Biochemist: The target is the DUF3791 domain-containing protein from uncultured Duncaniella sp., and the binder is an antibody Fv.
Target sequence: MKEEIDPHTGEKWIELSKEEIKMGFLALCVEALAEIEGCDYTDMFNRMEAADITEGYILKHYEPIHTQSWENVIKELKELLAKRESK
Starting VH and VL: VH: QVQLVQSGAEVRKPGASTKVSCKASGYTFTSHLMHWVRQAPGQGLEWMGIIDPYDGSTTYAQKLQGRVTMTRDTSTSTVYMELSSLRSEDTAVYYCARLVVGPIPGGDYKDYWGQGTLVTVSS VL: QSVLTQPSSVSGTPGQRVTISCSGSSSDIGHFFANWYQQLPGTAPKLLIYGNRYRPSGVPDRFSGSKSGTSASLAISGLQSEDEADYYCAAFDFSLERMVFGGGTKLTVL

Computed backbone of the complex, before any changes:
């Protein structure tokens, strides 16, 4: 959320350890989709980056996503990736 | 060269408290969570909790809630783990550790462990 | 008992491939990365596998990890006598910010 961030970013670093946890959750999602799609982690990360799923979806909505059913999270991400890559 | 150096071995009586220190060097202290893990003699690893050195926030293992307190001093890059109301089953080697939690792009994929601190609880 | 279940012991002979299992639930392994640690006698644990299947620099490629559903597995191919150690799986719950270790597996090299 850009309006919550001072441009000098001292407040961004206040979330560094929380950011570490968010990055770990993002990585978990990438790995799960990589396993489903049968590709390596880096390939899946690049595909999800290109589809704006990493920052634009997973990190943006981290709070409501990370506590949902894992099955629902993975289902939604798989559908979103397929939808955004078909354009 | 990341290094975690812990305080020395301790002997305590039941009902007392112990406070183990862990001094970090070689990285930005406030940028990484610090875990505490203990291991009783002949037993497995038991996760005790984490502290975020940036703001001092903590999450403790449910089994230890109410007996464990983790703090840090950013001026000395040191974390502390205090365990109160000690029992004989608290006899263990106590480790601080900076652990890898996932394959983050561009990250350092190596964990770092302190040398361990033996705390013996005996009457 | 541990939330992550491992066999208490596994054995093999030099040159063989052995596997060590780690069973959890969808709230443990299905929602977490599985890490594996090696612990030689009298030493701190050492990260062997992170993120289900990735090796830190310096870990031989005869160590491999995998995850399927709520189970993780460590495989050691080309077994060597120095592989005799205790092995732990672990998982970190990113929503609760908590970690759990398996009970550990003693690997004996015959």
């Amino acid at each position: 959320m850009k309006e919550e961030i001072d441009p000098h970013t001292g407040e961004k670093w206040i979330e560094l350890s929380k950011e570490e946890i968010k990055m770990g959750f993002l990585a978990l999602c990438v790995e799960a989709l990589a396993e489903i799609e049968g590709c390596d982690y880096t390939d899946m990360f690049n595909r999800m980056e290109a589809a704006d799923i990493t920052e634009g979806y997973i990190l943006k909505h981290y709070e409501p996503i990370h506590t949902q059913s894992w099955e629902n999270v993975i289902k939604e991400l798989k559908e979103l990736l397929a939808k955004r890559e078909s354009k | 060269q990341v290094q975690l150096v812990q305080s020395g071995a301790e002997v305590r009586k039941p009902g007392a408290s112990t406070k183990v220190s862990c001094k970090a060097s070689g990285y930005t202290f406030t940028s990484h969570l610090m875990h505490w893990v203990r291991q009783a003699p002949g037993q497995g690893l038991e996760w005790m909790g984490i502290i975020d050195p940036y703001d001092g926030s903590t999450t403790y293992a449910q089994k230890l809630q109410g007996r464990v307190t983790m703090t840090r001093d950013t001026s000395t890059s040191t974390v502390y783990m205090e365990l109160s109301s000690l029992r004989s089953e608290d006899t263990a080697v106590y480790y601080c550790a900076r652990l890898v939690v996932g394959p983050i792009p561009g990250g350092d994929y190596k964990d770092y462990w302190g040398q361990g601190t033996l705390v013996t609880v005996s009457s | 008992q541990s939330v992550l279940t491992q066999p208490s012991s596994v054995s093999g002979t030099p040159g063989q491939r052995v596997t060590i299992s780690c069973s959890g639930s969808s709230s443990d392994i299905g929602h977490f990365f599985a890490n594996w640690y090696q612990q030689l006698p009298g030493t701190a644990p050492k990260l062997l596998i992170y993120g289900n299947r990735y090796r830190p620099s310096g870990v031989p490629d005869r160590f491999s990890g995998s995850k399927s559903g709520t189970s993780a597995s460590l495989a050691i191919s080309g077994l060597q006598s120095e592989d005799e150690a205790d092995y732990y799986c672990a998982a970190f719950d990113f929503s609760l910010e908590r970690m759990v270790f398996g009970g550990g597996t003693k690997l004996t090299v015959l």
Everything here, structures and outcomes alike, is computed: each verdict sums up how a structure prediction model sees the interface, and none is a laboratory measurement.

Biochemist: Numbering runs sequentially along each chain. How would binding shift if the binder took on VH Y54T/P103K with VL F94L? In CDR-H2, VH Tyr54 packs on the target's Ile14. In CDR-H3, VH Pro103 packs on Ala27. In CDR-L3, VL Phe94 covers Ile21, Gly24, Phe25 and Leu28.

Structural biologist: It would probably weaken a great deal. The model no longer finds a docking it trusts, so there are no new contacts to read. Leucine lacks the aromatic ring that phenylalanine lays over that greasy patch, which may contribute, but three replacements came together and none can be singled out. The starting design stays as the working design.

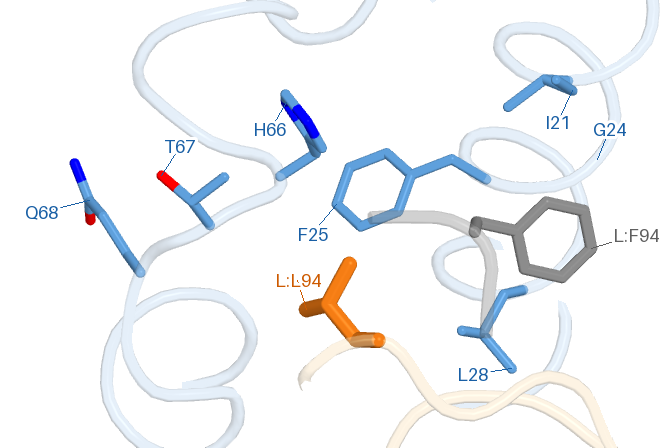
Close-up of VL F94L, with the old side chain in gray, the new one in orange and the target's Ile21, Gly24, Phe25, Leu28, His66, Thr67 and Gln68 in blue. Each close-up shows one of several predicted models, with close polar atoms joined by dashes; a bond that most other predictions lack is treated as absent in the text.

Biochemist: Say what VH Y54V alone does to the interaction. Tyr54 still packs on the target's Ile14.

Structural biologist: It tightens the interaction, by prediction, and becomes the working design. Val54 itself only grazes the target's Ser17. The gains lie elsewhere: VH Pro53 now packs on Ser17, VH Val101 packs on Glu20, and the backbone of VL Phe94 hydrogen-bonds to His66. Perhaps the smaller side chain lets its neighbors settle closer.

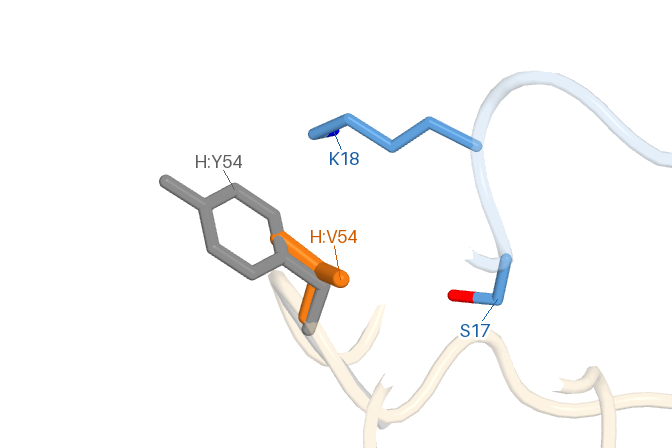
Close-up of VH Y54V with the target's Ser17 and Lys18.

Biochemist: VH H32Q/P53V with VL R53G: keep or toss, binding-wise? VH His32, in CDR-H1, lightly touches the target's Ser17 and Glu20. VH Pro53, in CDR-H2, packs on Ser17. VL Arg53, in CDR-L2, forms a salt bridge with Glu31.

Structural biologist: Toss; predicted binding worsens sharply, and the model can't place the variant with any confidence. Glycine has no side chain with which to replace the salt bridge to Glu31, a likely part of the loss, though the three changes aren't separated. The working design is unchanged.

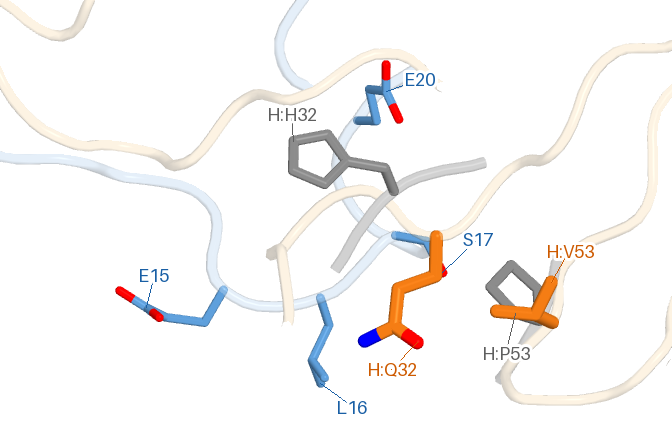
Close-up of VH H32Q/P53V with the target's Glu15, Leu16, Ser17 and Glu20.

Biochemist: How would binding shift with VH H32F and VL Y50P? VH His32 makes the same light contacts with Ser17 and Glu20. VL Tyr50, a framework residue, packs on the target's His8 and hydrogen-bonds to it.

Structural biologist: It would likely weaken, and by a lot; the predicted docking becomes unreliable. Proline's side chain can't supply the hydrogen bond that tyrosine can, which may hurt at His8. The phenylalanine could matter as well. Neither replacement is carried forward.

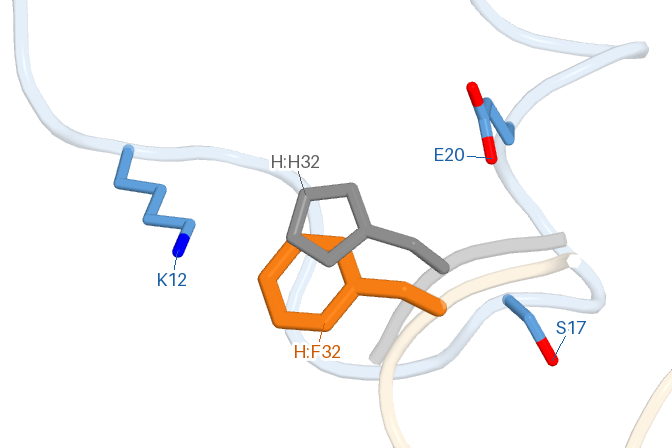
Close-up of VH H32F with the target's Lys12, Ser17 and Glu20.

Biochemist: Say what VH L99K with VL Y50L/Y54F does. VH Leu99, in CDR-H3, brushes the target's Glu20. VL Tyr50 packs on and hydrogen-bonds to His8, while VL Tyr54, in CDR-L2, brushes Pro7 and His8.

Structural biologist: It loosens the interaction severely, by prediction, leaving no trustworthy arrangement. A lysine near Glu20 could be attractive on charge alone, so that doesn't explain the result. Losing polar groups from both tyrosines is a plausible factor, but the set can't be untangled. The working design stands.

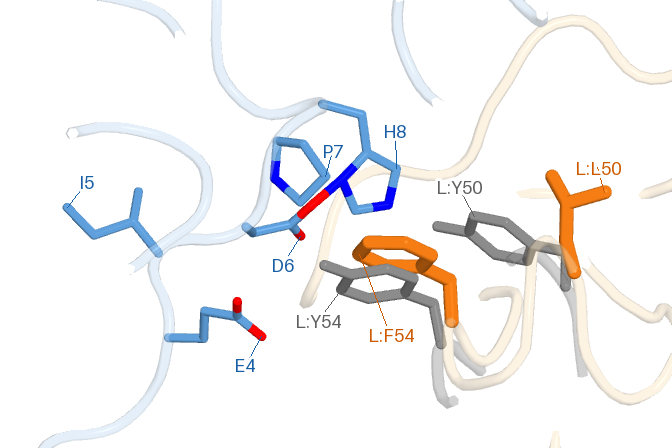
Close-up of VL Y54F/Y50L with the target's Glu4, Ile5, Asp6, Pro7 and His8.

Biochemist: VH P105A and VL Y50N: keep or toss? VH Pro105, in CDR-H3, packs on the target's Trp13, and VL Tyr50 holds His8 by packing and a hydrogen bond.

Structural biologist: Toss; binding is predicted to be much worse, with the docking again uncertain. Alanine offers Trp13 less surface than proline does, which may be one cause. Asparagine also gives up tyrosine's ring, so the blame can't be assigned. Both are dropped.

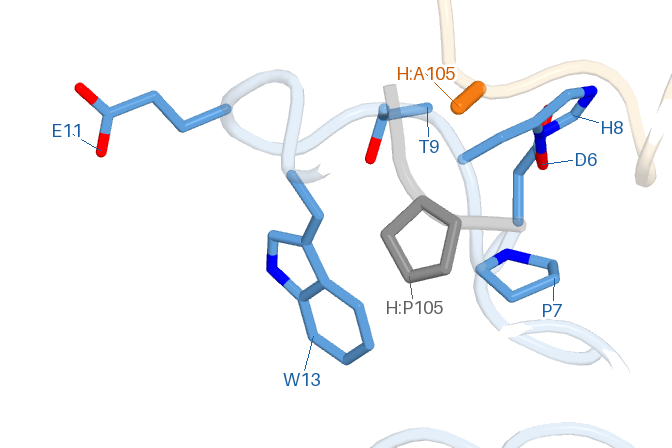
Close-up of VH P105A with the target's Asp6, Pro7, His8, Thr9, Glu11 and Trp13.

Biochemist: How would binding shift with VL F32V/F33Y, both in CDR-L1? Phe32 barely reaches the target's Leu28, whereas Phe33 packs on Ala27, Leu28 and Glu31.

Structural biologist: It would probably weaken markedly, and the model loses confidence in where the binder sits. Tyrosine keeps the ring at position 33 but adds a polar hydroxyl, which may suit Ala27 and Leu28 poorly. The valine is an equally open suspect. The working design remains as it was.

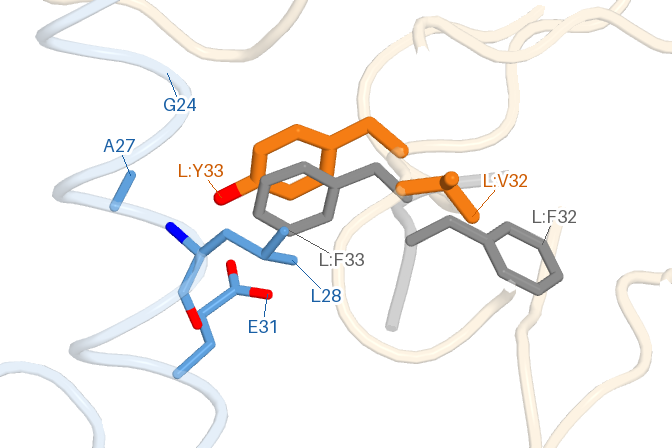
Close-up of VL F33Y/F32V with the target's Gly24, Ala27, Leu28 and Glu31.

Biochemist: Say what VH T30S does. Thr30, in CDR-H1, uses its backbone to hydrogen-bond to the target's Ser17.

Structural biologist: Nothing notable; the interaction is predicted to hold. Ser30 keeps a backbone-to-backbone hydrogen bond with Ser17 and also packs on Trp13. That bond doesn't rely on the side chain, which probably explains the tolerance. With no clear gain, the replacement isn't carried forward.

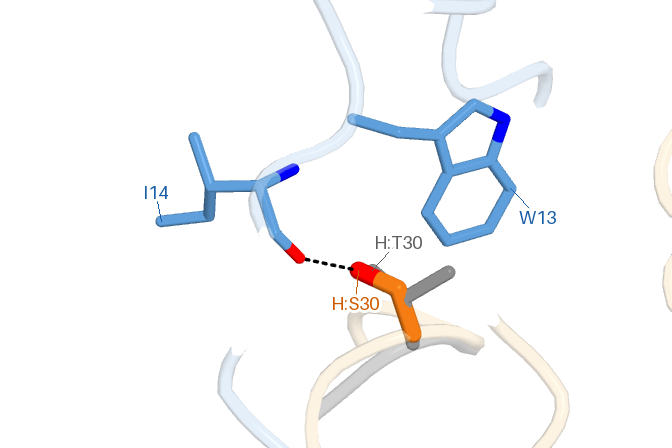
Close-up of VH T30S with the target's Trp13 and Ile14.

Biochemist: VL F32L/R53K: keep or toss? Phe32 grazes the target's Leu28, and Arg53 has its salt bridge with Glu31.

Structural biologist: Toss; binding is expected to worsen, plainly though not drastically. Leu32 still grazes Leu28, but Lys53 only skims Glu31, and VH Val101 no longer packs on Glu20. Lysine keeps the positive charge, so the likelier problem is the lost salt bridge itself. The working design keeps Phe32 and Arg53.

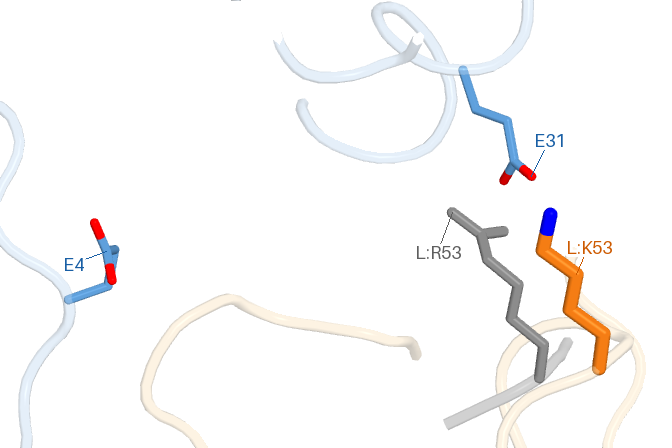
Close-up of VL R53K with the target's Glu4 and Glu31.

Biochemist: How would binding shift with VH V101L/P105F, both in CDR-H3? Val101 packs on the target's Glu20, and Pro105 on Trp13.

Structural biologist: It would likely weaken by a wide margin. Leu101 packs on both Glu20 and Ile21, and Phe105 moves over to Met23, but the backbone hydrogen bond from VL Phe94 to His66 disappears. The local contacts don't account for so large a predicted loss; two bulkier side chains may disturb the fit around them. Neither is kept.

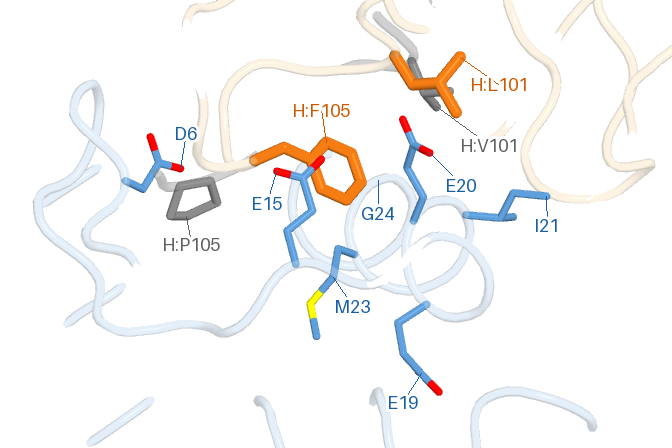
Close-up of VH P105F/V101L with the target's Asp6, Glu15, Glu19, Glu20, Ile21, Met23 and Gly24.

Biochemist: Say what VH S31Y with VL Y54D does. VH Ser31, in CDR-H1, lightly touches the target's Glu15, Leu16 and Ser17; VL Tyr54 lightly touches Pro7 and His8.

Structural biologist: It loosens the interaction badly, by prediction, and no dependable docking emerges. Aspartate gives up the tyrosine ring beside Pro7 and His8, a possible reason, but the much larger residue at VH 31 is just as open to suspicion. The working design is unchanged.

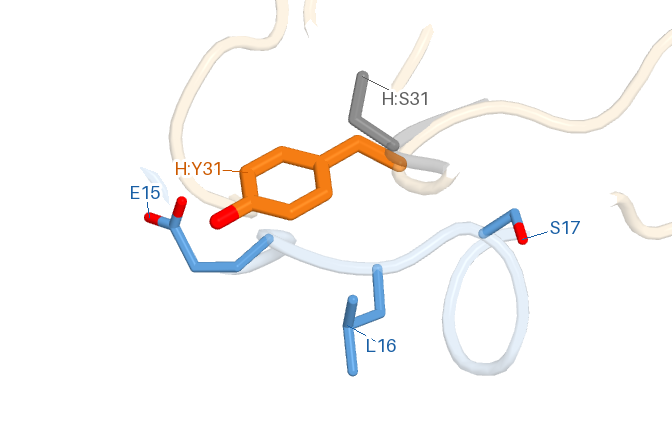
Close-up of VH S31Y with the target's Glu15, Leu16 and Ser17.

Biochemist: VH D52N/V54Y with VL H31Y: keep or toss? In CDR-H2, VH Asp52 hydrogen-bonds to the target's Ser17 and Val54 grazes it. In CDR-L1, VL His31 packs on Leu28 and Trp70.

Structural biologist: Toss; predicted binding is far worse, and the model can't commit to a docking. Tyr54 restores the bulk that the design did better without, so it may be part of the trouble. This round can't tell us whether Asn52 or Tyr31 is harmful. All three are left out.

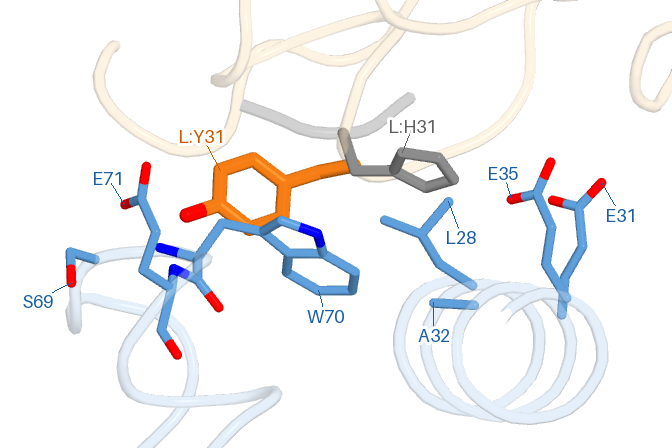
Close-up of VL H31Y with the target's Leu28, Glu31, Ala32, Glu35, Ser69, Trp70 and Glu71.

Biochemist: How would binding shift with VH G106Q and VL S95P? VH Gly106, in CDR-H3, skims the target's His8, Gly10 and Lys12. VL Ser95, in CDR-L3, skims His66 and Thr67.

Structural biologist: It would probably weaken heavily. The binder shifts on the target, and Gln106 finds no lasting contact there, while Pro95 still skims His66 and Thr67. Glutamine is far bulkier than glycine, which may force the shift, though proline could contribute. The working design stays.

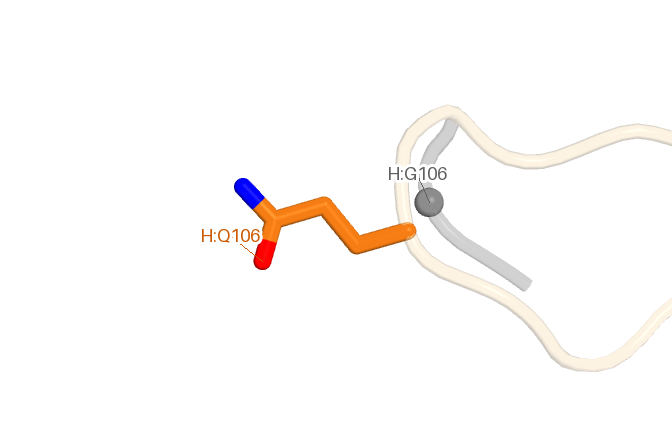
Close-up of VH G106Q, where no target residue is close enough to be drawn.

Biochemist: Say what VH S31L does. Ser31 makes only light contact with the target's Glu15, Leu16 and Ser17.

Structural biologist: Nothing notable; predicted binding holds about level. Leu31 keeps those light touches and adds one to Glu20, while VH Val101 stops packing on Glu20. The side chain probably matters little because it never engages the target firmly. Ser31 stays in the working design.

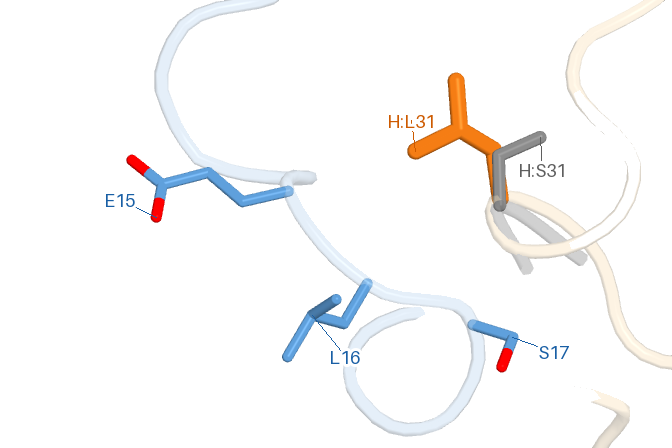
Close-up of VH S31L with the target's Glu15, Leu16 and Ser17.

Biochemist: VL G30D/H31Y, both in CDR-L1: keep or toss? Gly30 just touches the target's Trp70, and His31 packs on Leu28 and Trp70.

Structural biologist: Keep; binding is predicted to improve, and both enter the working design. Asp30 now packs on Trp70. Tyr31 packs on Leu28, Glu31, Ala32 and Trp70 and hydrogen-bonds to Glu35. Tyrosine's large ring and hydroxyl plausibly suit this mixed greasy and polar surface, though Asp30 may share the credit.

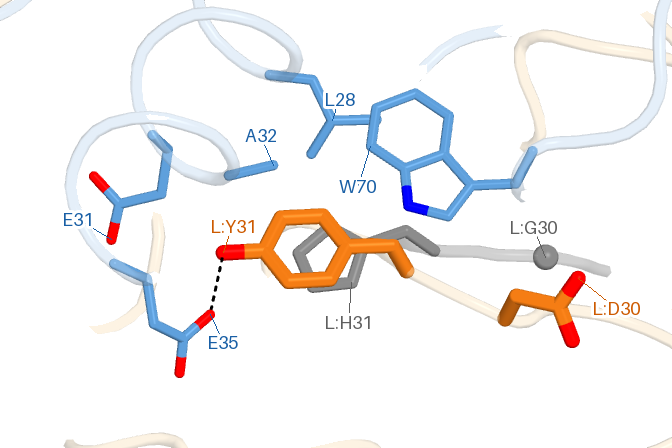
Close-up of VL H31Y/G30D with the target's Leu28, Glu31, Ala32, Glu35 and Trp70.

Biochemist: How would binding shift with VH T30S/H32K/L33N, all in CDR-H1? Thr30 has its backbone hydrogen bond with the target's Ser17. His32 skims Ser17 and Glu20. Leu33 packs on Ser17 and Ile21, and its backbone hydrogen-bonds to Glu20.

Structural biologist: It would probably strengthen, and all three join the working design. Ser30 keeps its backbone bond, and Lys32 lightly touches Ile14, Ser17 and Glu20. Asn33 keeps the backbone bond to Glu20, adds another hydrogen bond to that residue, and bonds through its side chain to the backbone of Ser17. VH Asp52 also gains a salt bridge with Lys18. Polar asparagine seems a better match than leucine for Ser17 and Glu20, but the three aren't separated.

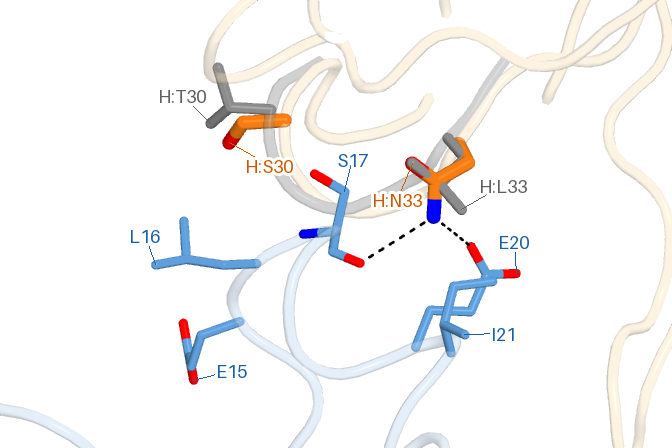
Close-up of VH L33N/T30S with the target's Glu15, Leu16, Ser17, Glu20 and Ile21.

Biochemist: Say what VH K32H with VL Y31H does. VH Lys32 has light contacts with the target's Ile14, Ser17 and Glu20. VL Tyr31 packs on Leu28, Glu31, Ala32 and Trp70 and hydrogen-bonds to Glu35.

Structural biologist: It loosens the interaction, by prediction. VH His32 packs on Glu20, but VL His31 is left with only Trp70, which it packs on and hydrogen-bonds to. VH Asp52 also stops packing on Lys18. The smaller ring at VL 31 likely covers too little of the helix, though the change at VH 32 may add to the loss. Lys32 and Tyr31 stay.

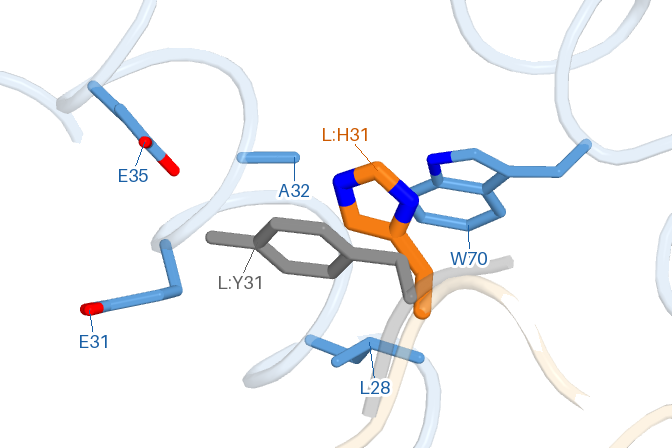
Close-up of VL Y31H with the target's Leu28, Glu31, Ala32, Glu35 and Trp70.

Biochemist: VH I50L/G102S with VL F33R: keep or toss? VH Ile50, in CDR-H2, grazes the target's Ile21, and VH Gly102, in CDR-H3, grazes Gly24. VL Phe33 packs on Ala27, Leu28 and Glu31.

Structural biologist: Toss; binding is predicted to be far worse. Leu50 has no stable contact. Ser102 packs on Gly24 and hydrogen-bonds to its backbone, and Arg33 packs on Leu28 and Glu31 with a salt bridge to Glu31. VL Tyr31 trades packing on Glu31 for Glu35. Those new polar contacts don't explain the drop; one possibility is that a charged side chain fits poorly where Phe33 had covered Ala27. None is carried forward.

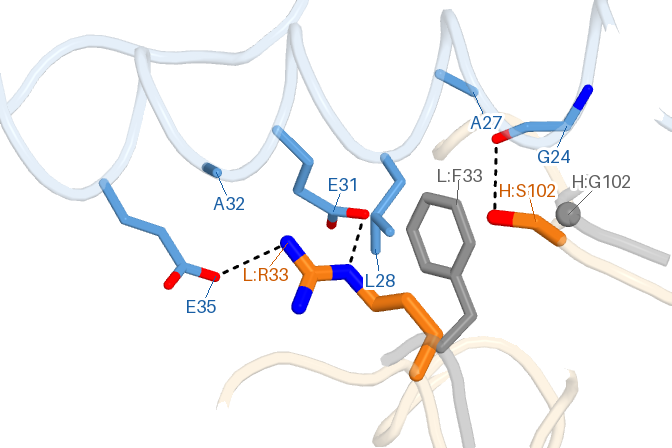
Close-up of VL F33R and VH G102S with the target's Gly24, Ala27, Leu28, Glu31, Ala32 and Glu35.

Biochemist: Which design finishes best, and what does it carry?

Structural biologist: The one set by VH T30S/H32K/L33N. Relative to the start it has those three plus VH Y54V and VL G30D/H31Y, and its predicted improvement is large, with a confidently modelled interface.
Final VH and VL: VH: QVQLVQSGAEVRKPGASTKVSCKASGYTFSSKNMHWVRQAPGQGLEWMGIIDPVDGSTTYAQKLQGRVTMTRDTSTSTVYMELSSLRSEDTAVYYCARLVVGPIPGGDYKDYWGQGTLVTVSS VL: QSVLTQPSSVSGTPGQRVTISCSGSSSDIDYFFANWYQQLPGTAPKLLIYGNRYRPSGVPDRFSGSKSGTSASLAISGLQSEDEADYYCAAFDFSLERMVFGGGTKLTVL

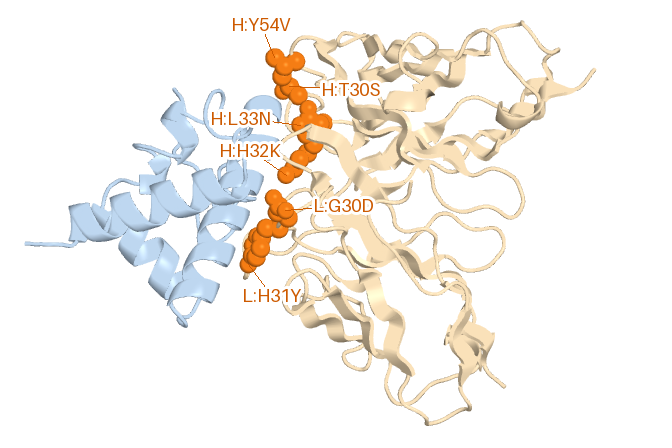
The whole final complex, with the target in pale blue, the binder in pale orange and the side chains that differ from the start as orange spheres.

Biochemist: So what does this target want from a binder?

Structural biologist: The predictions favor an aromatic light chain against the target's helices. VL Phe33 and Phe94 cover the greasy stretch from Ile21 to Leu28, and Phe92, never varied, packs on Ile21. Tyr31 extends that cover to Ala32, Glu35 and Trp70. VL Arg53 should stay to pair with Glu31, since glycine and lysine both appeared in losing sets.

Biochemist: And the heavy chain?

Structural biologist: It favors small or polar groups around Ser17, Lys18 and Glu20: a backbone bond at VH 30, where threonine and serine serve equally well, asparagine at 33, and acidic Asp52 and Asp55 facing Lys18. At VH 54, valine beats tyrosine when tested alone. VH 31 tolerates leucine, so it offers little leverage.

Biochemist: What should be avoided?

Structural biologist: Be wary of arginine at VL 33, and of replacing VL Tyr50, since proline, leucine and asparagine there all came in heavily losing sets. The same caution covers alanine or phenylalanine at VH Pro105 and glutamine at VH Gly106. Those warnings rest on combined replacements, so each is a suspicion until the change is tried alone.